The target is 4a-hydroxytetrahydrobiopterin dehydratase from Bacteroidota. Its site brings together the N-terminal segment, a strand with the loop that follows it, and the C-terminal tail, mixing hydrophobic and charged side chains.

Target sequence: MERILQKQWEEKDKKLYKAVIFKDFQEAFLFMIRVAFLAEKNNHHPKWTNEWNKVEIWLYTHDAGDVVTEKDRNLAKEIDKLLEVEIR

Starting nanobody: QLQLVESGGGLVQAGGSLRLSCTASGRTANMGWFRQGPGKEREFVALIVVDNDNAYYADSVKGRFTISRDNAKNTLYLQMNSLKSEDTAVYYCAASRTYAVMVDNFSYWGKGTRVTVSS

Folding the sequences together gives this model.
């Protein structure tokens, strides 16, 4: 439970993993929309889930044999920048 | 500009209770308590989401500590019950202004208040 509140990406099972919690479903979904734009810009897309206010993200590169590559690390960094945005 | 001022620390016997307070001078999205024991790294204790009061706790304090807020006073509380010697630490109030709820995303910190639990 505490681990899903951490900023760090976890490298496990040859994937980068992160879980993020938001105030509610609305903020979680808005975050997913923003990530979707990043994914399209980078032509690299996550496996992910959403349940209520929780978003889980797995990053890996299928064409490289389902392992982490620099494409995954770059998308992870851009996602982290989204998470640093402050309220007005 | 955002200022956080803690109070309520002191000496208490094991098994006892203590309540910490923290007053914020401005708007926050998340508030929390962290602590640093002697010779240890600072660690997460509890946080609360300001808009809806959802609370999250470190496993080591679940069932013993309760985080809460008084919105009118812009004041954060930590009710600490069943205190143990390992709870001895400087307790810091912290705040985050980001939308994500994360323990390592707090940018605003108080000066801390000392809690000593005697055996």
């Amino acid at each position: 439970m505490e681990r899903i509140l951490q900023k760090q990406w976890e490298e496990k099972d040859k994937k980068l993993y992160k879980a993020v919690i938001f105030k509610d479903f609305q903020e979680a979904f808005l975050f997913m929309i923003r990530v979707a734009f990043l994914a399209e810009k980078n032509n690299h897309h996550p496996k992910w889930t959403n349940e209520w206010n929780k978003v889980e993200i797995w990053l890996y590169t299928h064409d490289a044999g389902d392992v982490v590559t620099e494409k995954d690390r770059n998308l992870a960094k851009e996602i982290d920048k989204l998470l640093e945005v402050e309220i007005r | 500009q955002l200022q956080l001022v803690e109070s309520g620390g002191g000496l208490v016997q094991a098994g006892g209770s203590l309540r910490l307070s923290c007053t914020a001078s401005g708007r926050t999205a998340n508030m929390g308590w962290f602590r640093q024991g002697p010779g240890k790294e600072r660690e997460f204790v509890a946080l609360i989401v300001v808009d809806n009061d959802n609370a999250y706790y470190a496993d080591s304090v679940k069932g013993r500590f309760t985080i809460s807020r008084d919105n009118a006073k812009n004041t954060l509380y930590l009710q600490m019950n069943s205190l143990k010697s390992e709870d001895t630490a400087v307790y810091y109030c912290a705040a985050s202004r980001t939308y994500a709820v994360m323990v390592d995303n707090f940018s605003y910190w108080g000066k801390g208040t000392r809690v000593t639990v005697s055996s």

Numbering is sequential along each chain and follows no antibody scheme. All structures and binding effects here are computed rather than measured, and they may be mistaken. Every substitution is in the binder, and each variant is compared with the running best, initially the starting nanobody.

Is there any binding benefit from Val49Leu + Val101Pro? None: the pair is a large predicted liability. Val49 in CDR2 rests against target Lys23, while Val101 in CDR3 touches target Ile21 and Phe22 and shares a backbone hydrogen bond with Ile21. The variant cannot be placed reliably. Proline lacks an amide hydrogen and could disrupt that pairing, though Leu49 may share the blame.

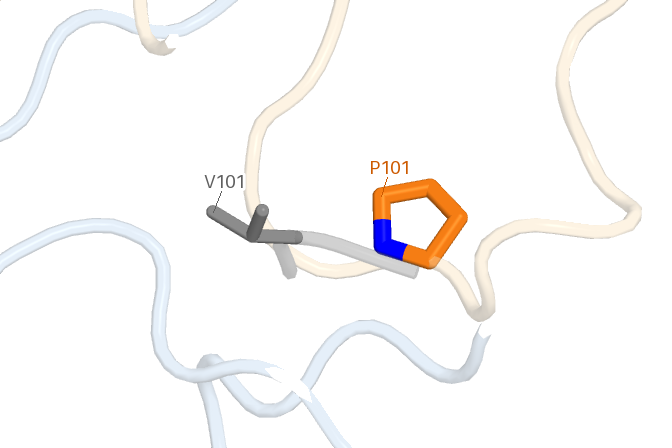
Val101Pro, with the old binder laid onto the new pose, the old side chain gray and the new orange; target residues, otherwise blue, are too distant to appear. In every panel, a dashed line is a polar contact in that particular model; the text goes by what most predictions agree on, which may be fewer bonds.

Is Val101Ile beneficial, detrimental or neutral? Beneficial, by prediction, and it becomes the running best. Isoleucine keeps the backbone bond to target Ile21 and the packing against Ile21 and Phe22, although binder Val49 leaves target Lys23. The extra carbon may fill this hydrophobic patch better, but the contacts show no clear cause.

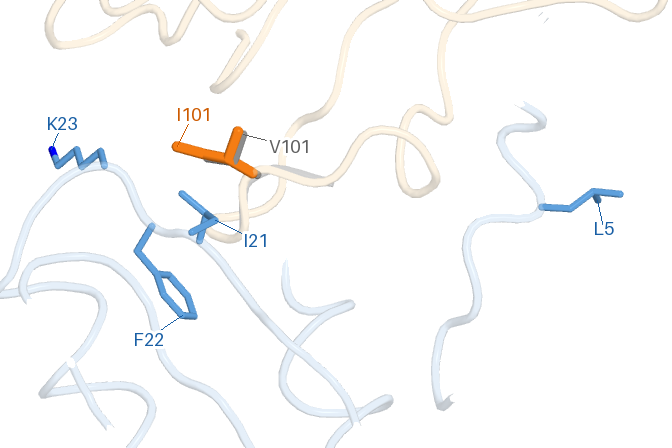
Val101Ile beside target Leu5, Ile21, Phe22 and Lys23.

Does Thr98Asn + Val103Asn hurt binding? Yes, it is predicted to hurt. In CDR3, position 98 still touches target Glu84, while 103 trades packing on target Ile4 for a backbone hydrogen bond with Leu5. Binder Tyr56 picks up the Ile4 contact. A polar amide may suit this hydrophobic stretch poorly, but the two substitutions cannot be judged separately.

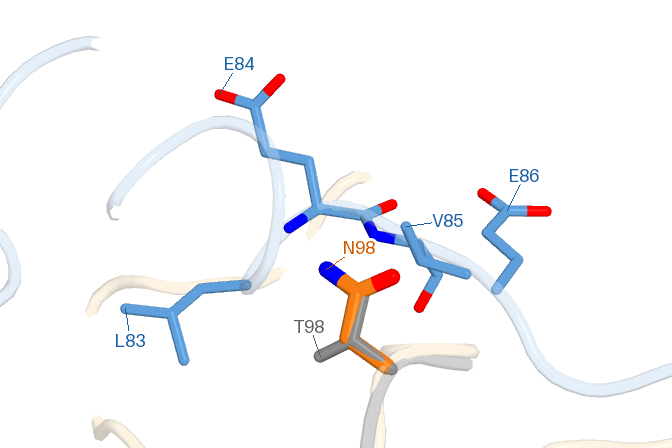
Thr98Asn with target Leu83 through Glu86.

Does Ala29Asn + Asn52Glu make the nanobody bind better? No, predicted binding is far worse. Ala29 in CDR1 lies against target Ile87, and Asn52 in CDR2 hydrogen-bonds to the backbone of target Lys23. No dependable pose remains afterward. Asparagine could crowd the first contact, and the longer, charged glutamate could fail to reproduce the second.

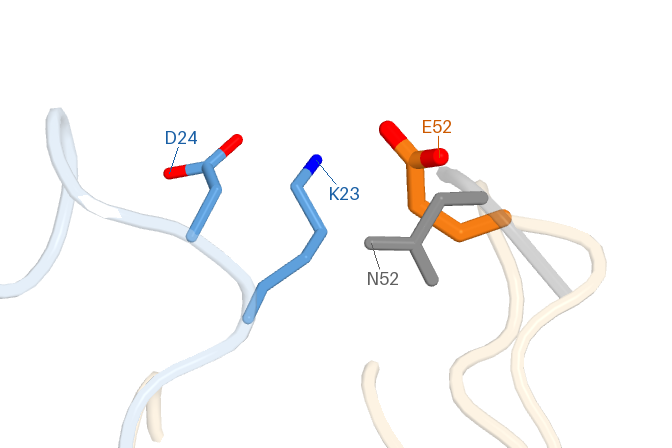
Asn52Glu near target Lys23 and Asp24.

Is binding up, down or flat after Arg97Asn + Thr98Ala? Sharply down, in the prediction. Arg97 in CDR3 packs against target Glu86 and Ile87, forming a salt bridge with the first and hydrogen bonds with the backbone of the second. Thr98 touches target Glu84. The variant's placement is uncertain, plausibly because two shorter side chains give up much of this hold on the tail.

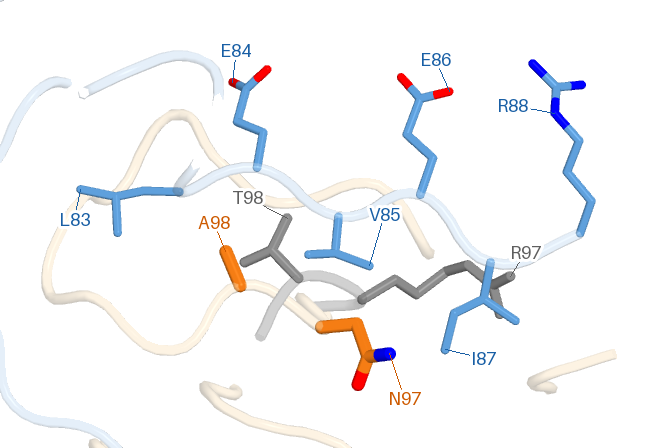
Arg97Asn + Thr98Ala alongside target Leu83 through Arg88.

Does Arg97Tyr + Val103Ile bring any binding benefit? None, and the computed penalty is large. With no credible arrangement for the complex, the new contacts are unknown. Tyrosine cannot replace arginine's salt bridge to target Glu86, which seems a likelier cause than modestly enlarging the valine beside target Ile4.

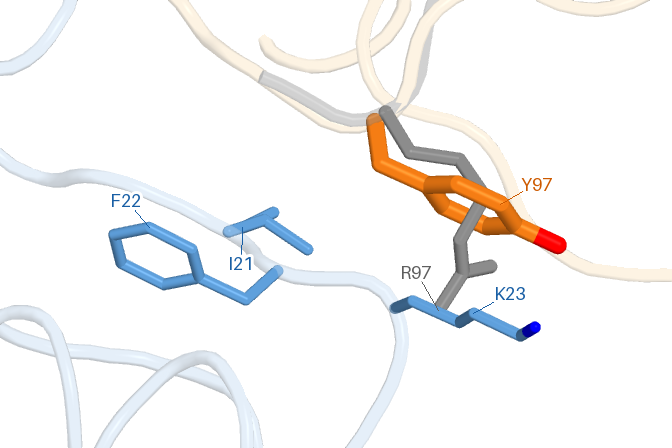
Arg97Tyr with target Ile21, Phe22 and Lys23, the old binder laid onto the new pose.

Which label fits Asn52Asp + Tyr99Gly: beneficial, detrimental or neutral? Strongly detrimental, as modelled, with no trustworthy pose. Tyr99 in CDR3 spans target Phe22, Glu27 and Ile87, and glycine removes that ring while loosening the loop. Aspartate, meanwhile, lacks the side-chain donor with which Asn52 can bond to the backbone of target Lys23. Either loss could be responsible.

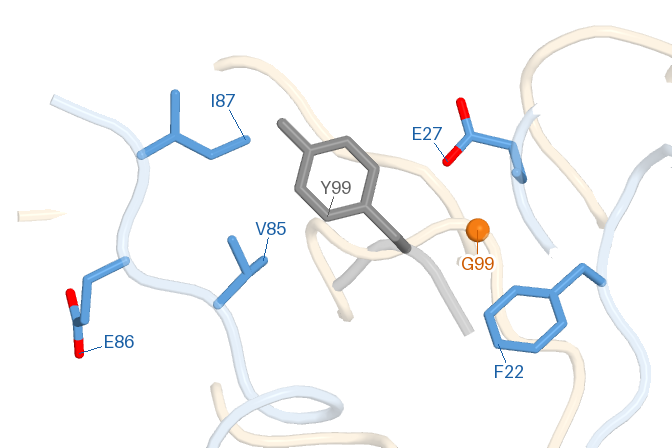
Tyr99Gly among target Phe22, Glu27, Val85, Glu86 and Ile87.

Does Thr98Ser weaken binding? Yes, predicted binding is weaker. Serine exchanges packing against target Glu84 for a hydrogen bond to the backbone of Leu83. Binder Tyr99 also loses target Phe22, while binder Met102 gains target Gln6. Threonine's methyl group may help seat the loop, a role the new hydrogen bond apparently does not make up for.

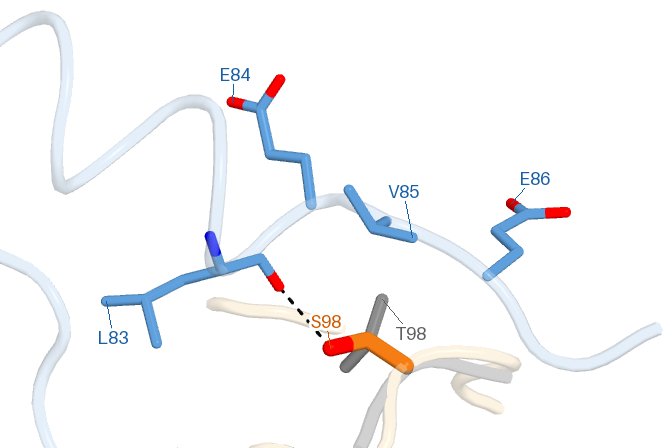
Thr98Ser next to target Leu83 through Glu86.

Does Asn54Leu + Val103Ile improve binding? Yes, predicted binding goes up, and both substitutions join the running best. Ile103 shifts from target Ile4 to Leu5 and Gln6 and pairs its backbone with Leu5. In CDR2, Leu54 only grazes target Lys23 and Asn53, where asparagine has no lasting contact. Binder Tyr99 gains target Val85, and binder Tyr108 loses its hydrogen bond to target Glu86. Added hydrophobic packing is a plausible reason, though neither substitution can claim it alone.

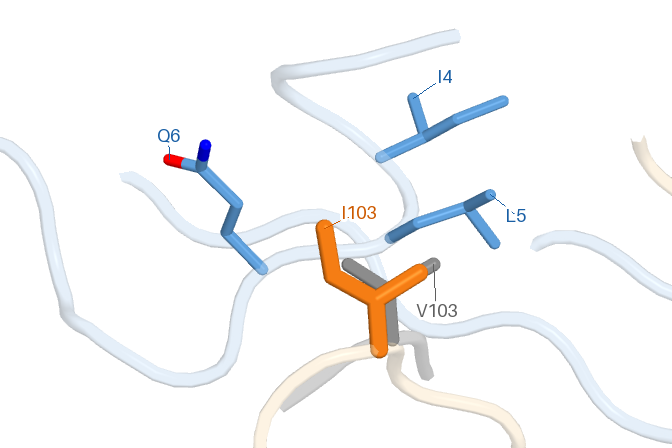
Val103Ile with target Ile4, Leu5 and Gln6.

Does binding rise, fall or stay flat with Arg97Asp + Ile101Leu? It is predicted to fall steeply, leaving the binding geometry unresolved. Aspartate puts a negative charge where arginine pairs with target Glu86, so repulsion is likely. Leucine also lacks the beta branching that may help position 101 lie along target Ile21.

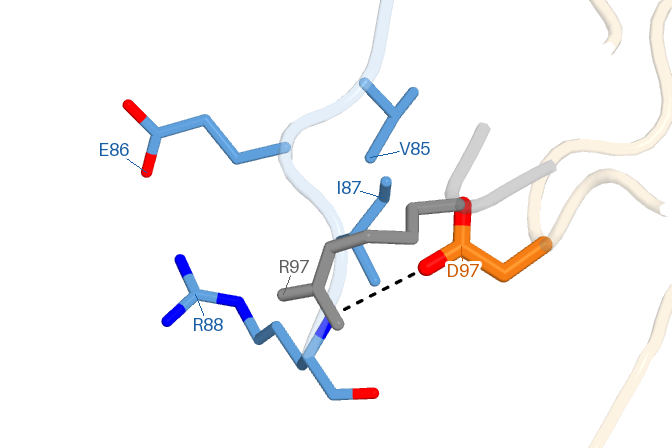
Arg97Asp beside target Val85 through Arg88.

Is anything gained in binding from Asn105Asp? No, it is a major predicted liability. Asn105 in CDR3 only brushes target Lys7, and aspartate holds no steady contact. Binder Tyr56 loses target Leu5, and binder Ile103 loses target Gln6. The new charge may disturb the loop, but these small changes do not explain so large an effect.

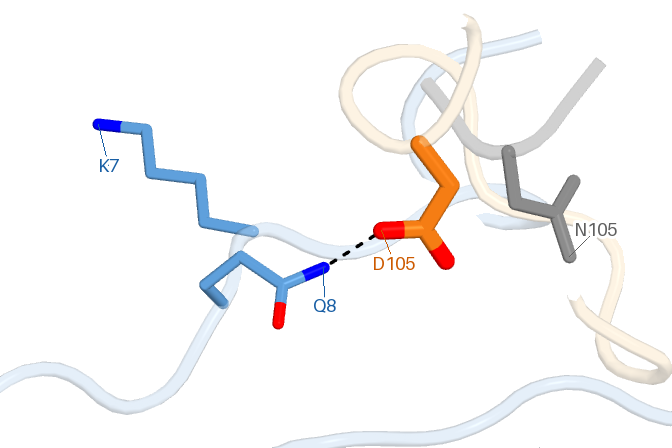
Asn105Asp near target Lys7 and Gln8.

Should Asn52Phe + Tyr56Leu be called beneficial, detrimental or neutral? Detrimental, by a wide computed margin, and the nanobody finds no convincing position. Phenylalanine's ring cannot hydrogen-bond to the backbone of target Lys23 as asparagine does. At the edge of CDR2, leucine may also fall short of target Met1 and Leu5, which Tyr56 reaches.

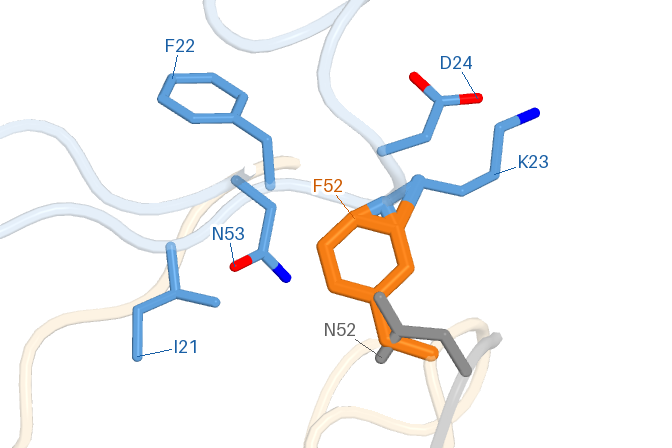
Asn52Phe with target Ile21 through Asp24 and Asn53, the old binder laid onto the new pose.

Does Ile101Val + Ser107Lys hurt binding? No, it is predicted to help, and this variant becomes the running best. Near the end of CDR3, Lys107 forms a salt bridge with target Glu86, where serine has no stable partner. Val101 keeps isoleucine's contacts. Binder Phe44, Val49 and Leu54 gain target Leu5, Lys23 and Trp52 respectively, while packing on target Gln6 and one hydrogen bond from Arg97 to target Ile87 are lost. Since isoleucine outranks valine in the earlier comparison, lysine is the likelier contributor, but it is not tested alone.

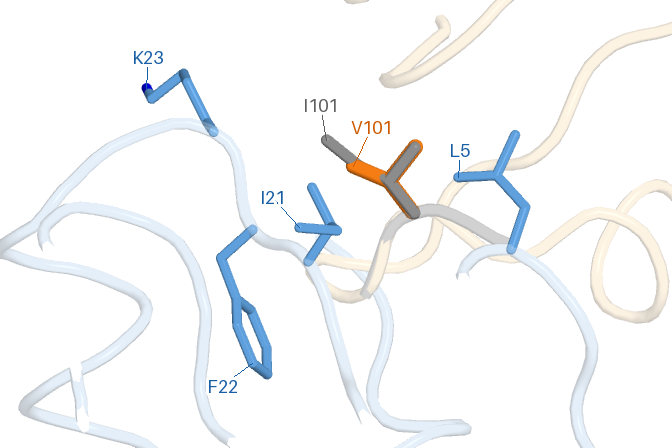
Ile101Val beside target Leu5, Ile21, Phe22 and Lys23.

Does the nanobody bind better with Leu54Tyr + Asn105Ser? No, it is expected to bind worse. Tyrosine keeps leucine's contact with target Trp52. Asn105 now hydrogen-bonds to the backbone of target Leu83, and serine loses that link, perhaps by being too short. Binder Tyr56, Ala58 and Thr98 also lose packing, though Arg97 regains its bond to target Ile87. Either substitution could drive these shifts.

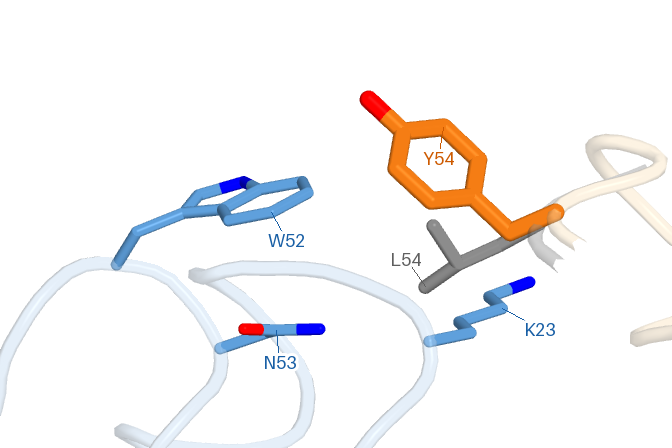
Leu54Tyr with target Lys23, Trp52 and Asn53.

Up, down or flat: where does binding go after Arg27Lys? About flat, by prediction, so the running best keeps arginine. Both side chains at this CDR1 position lie against target Ile87 and hydrogen-bond to the backbone of Arg88. A long aliphatic stem with a donor at its tip appears to be enough.

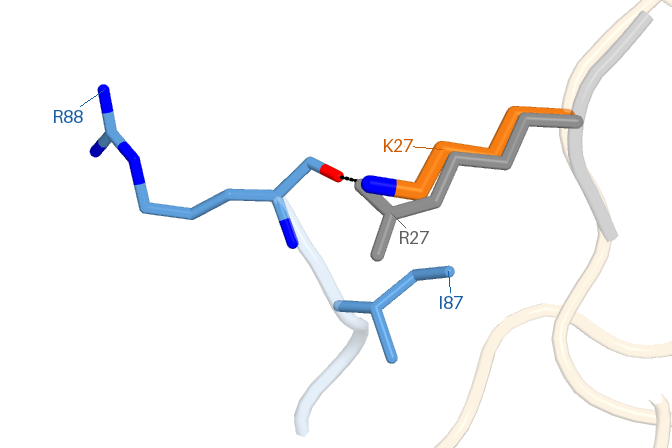
Arg27Lys next to target Ile87 and Arg88.

Does binding benefit from Thr28Met + Arg97Met? No, the pair carries a heavy predicted cost. Met97 keeps the backbone bond with target Ile87 and the contact with Glu86, but stops packing against Ile87. Met28 in CDR1 loses threonine's faint touch on that same residue, and binder Arg27 loses it too. Framework residues Phe44 and Ala58 part from target Glu2. Uncovering target Ile87 and removing a positive charge near Glu86 may both matter.

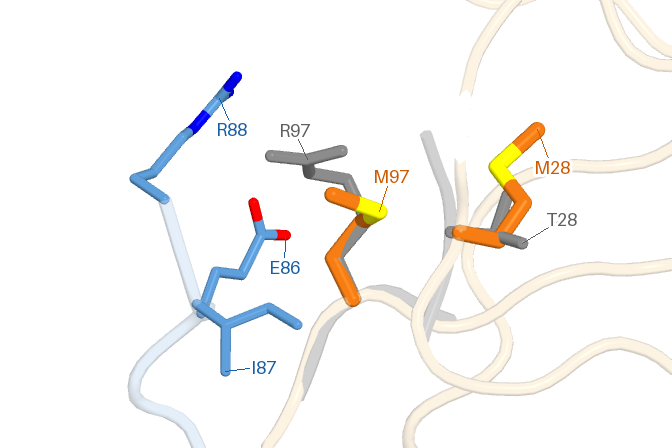
Thr28Met + Arg97Met with target Glu86, Ile87 and Arg88.

The best design overall is the starting nanobody with Asn54Leu + Val103Ile + Ser107Lys, position 101 having returned to valine. Its predicted binding is far better than the start's, and its interface is modelled with confidence.

Final sequence: QLQLVESGGGLVQAGGSLRLSCTASGRTANMGWFRQGPGKEREFVALIVVDNDLAYYADSVKGRFTISRDNAKNTLYLQMNSLKSEDTAVYYCAASRTYAVMIDNFKYWGKGTRVTVSS

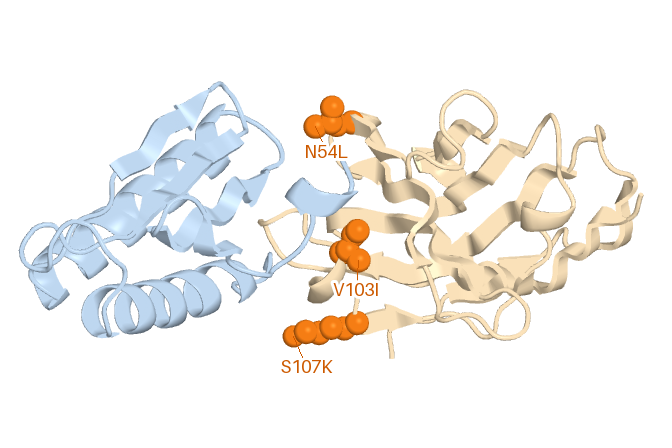
The final complex, with the target pale blue, the binder pale orange and side chains that differ from the start as orange spheres.

The predictions favor a binder whose CDR3 pairs its backbone with all three parts of the site: positions 97 and 99 with target Ile87 and Val85, 101 with target Ile21, and 103 with target Leu5. The preferred side chains are arginine at 97, threonine at 98, tyrosine at 99, and beta-branched hydrophobic residues at 101 and 103. Asparagine is preferred at 105, and the best design offers target Glu86 a lysine from 107. Outside CDR3, it uses Asn52 to bond to the backbone of target Lys23, Asp51 to pair with that lysine's charge, and Leu54 and Tyr56 for packing. Either arginine or lysine serves at 27.

The predictions disfavor serine at 98 and especially aspartate at 105. They also argue against replacing Arg97 or Asn52, removing the ring at 99, or placing proline or leucine at 101 or asparagine at 103, although those warnings rest on paired substitutions.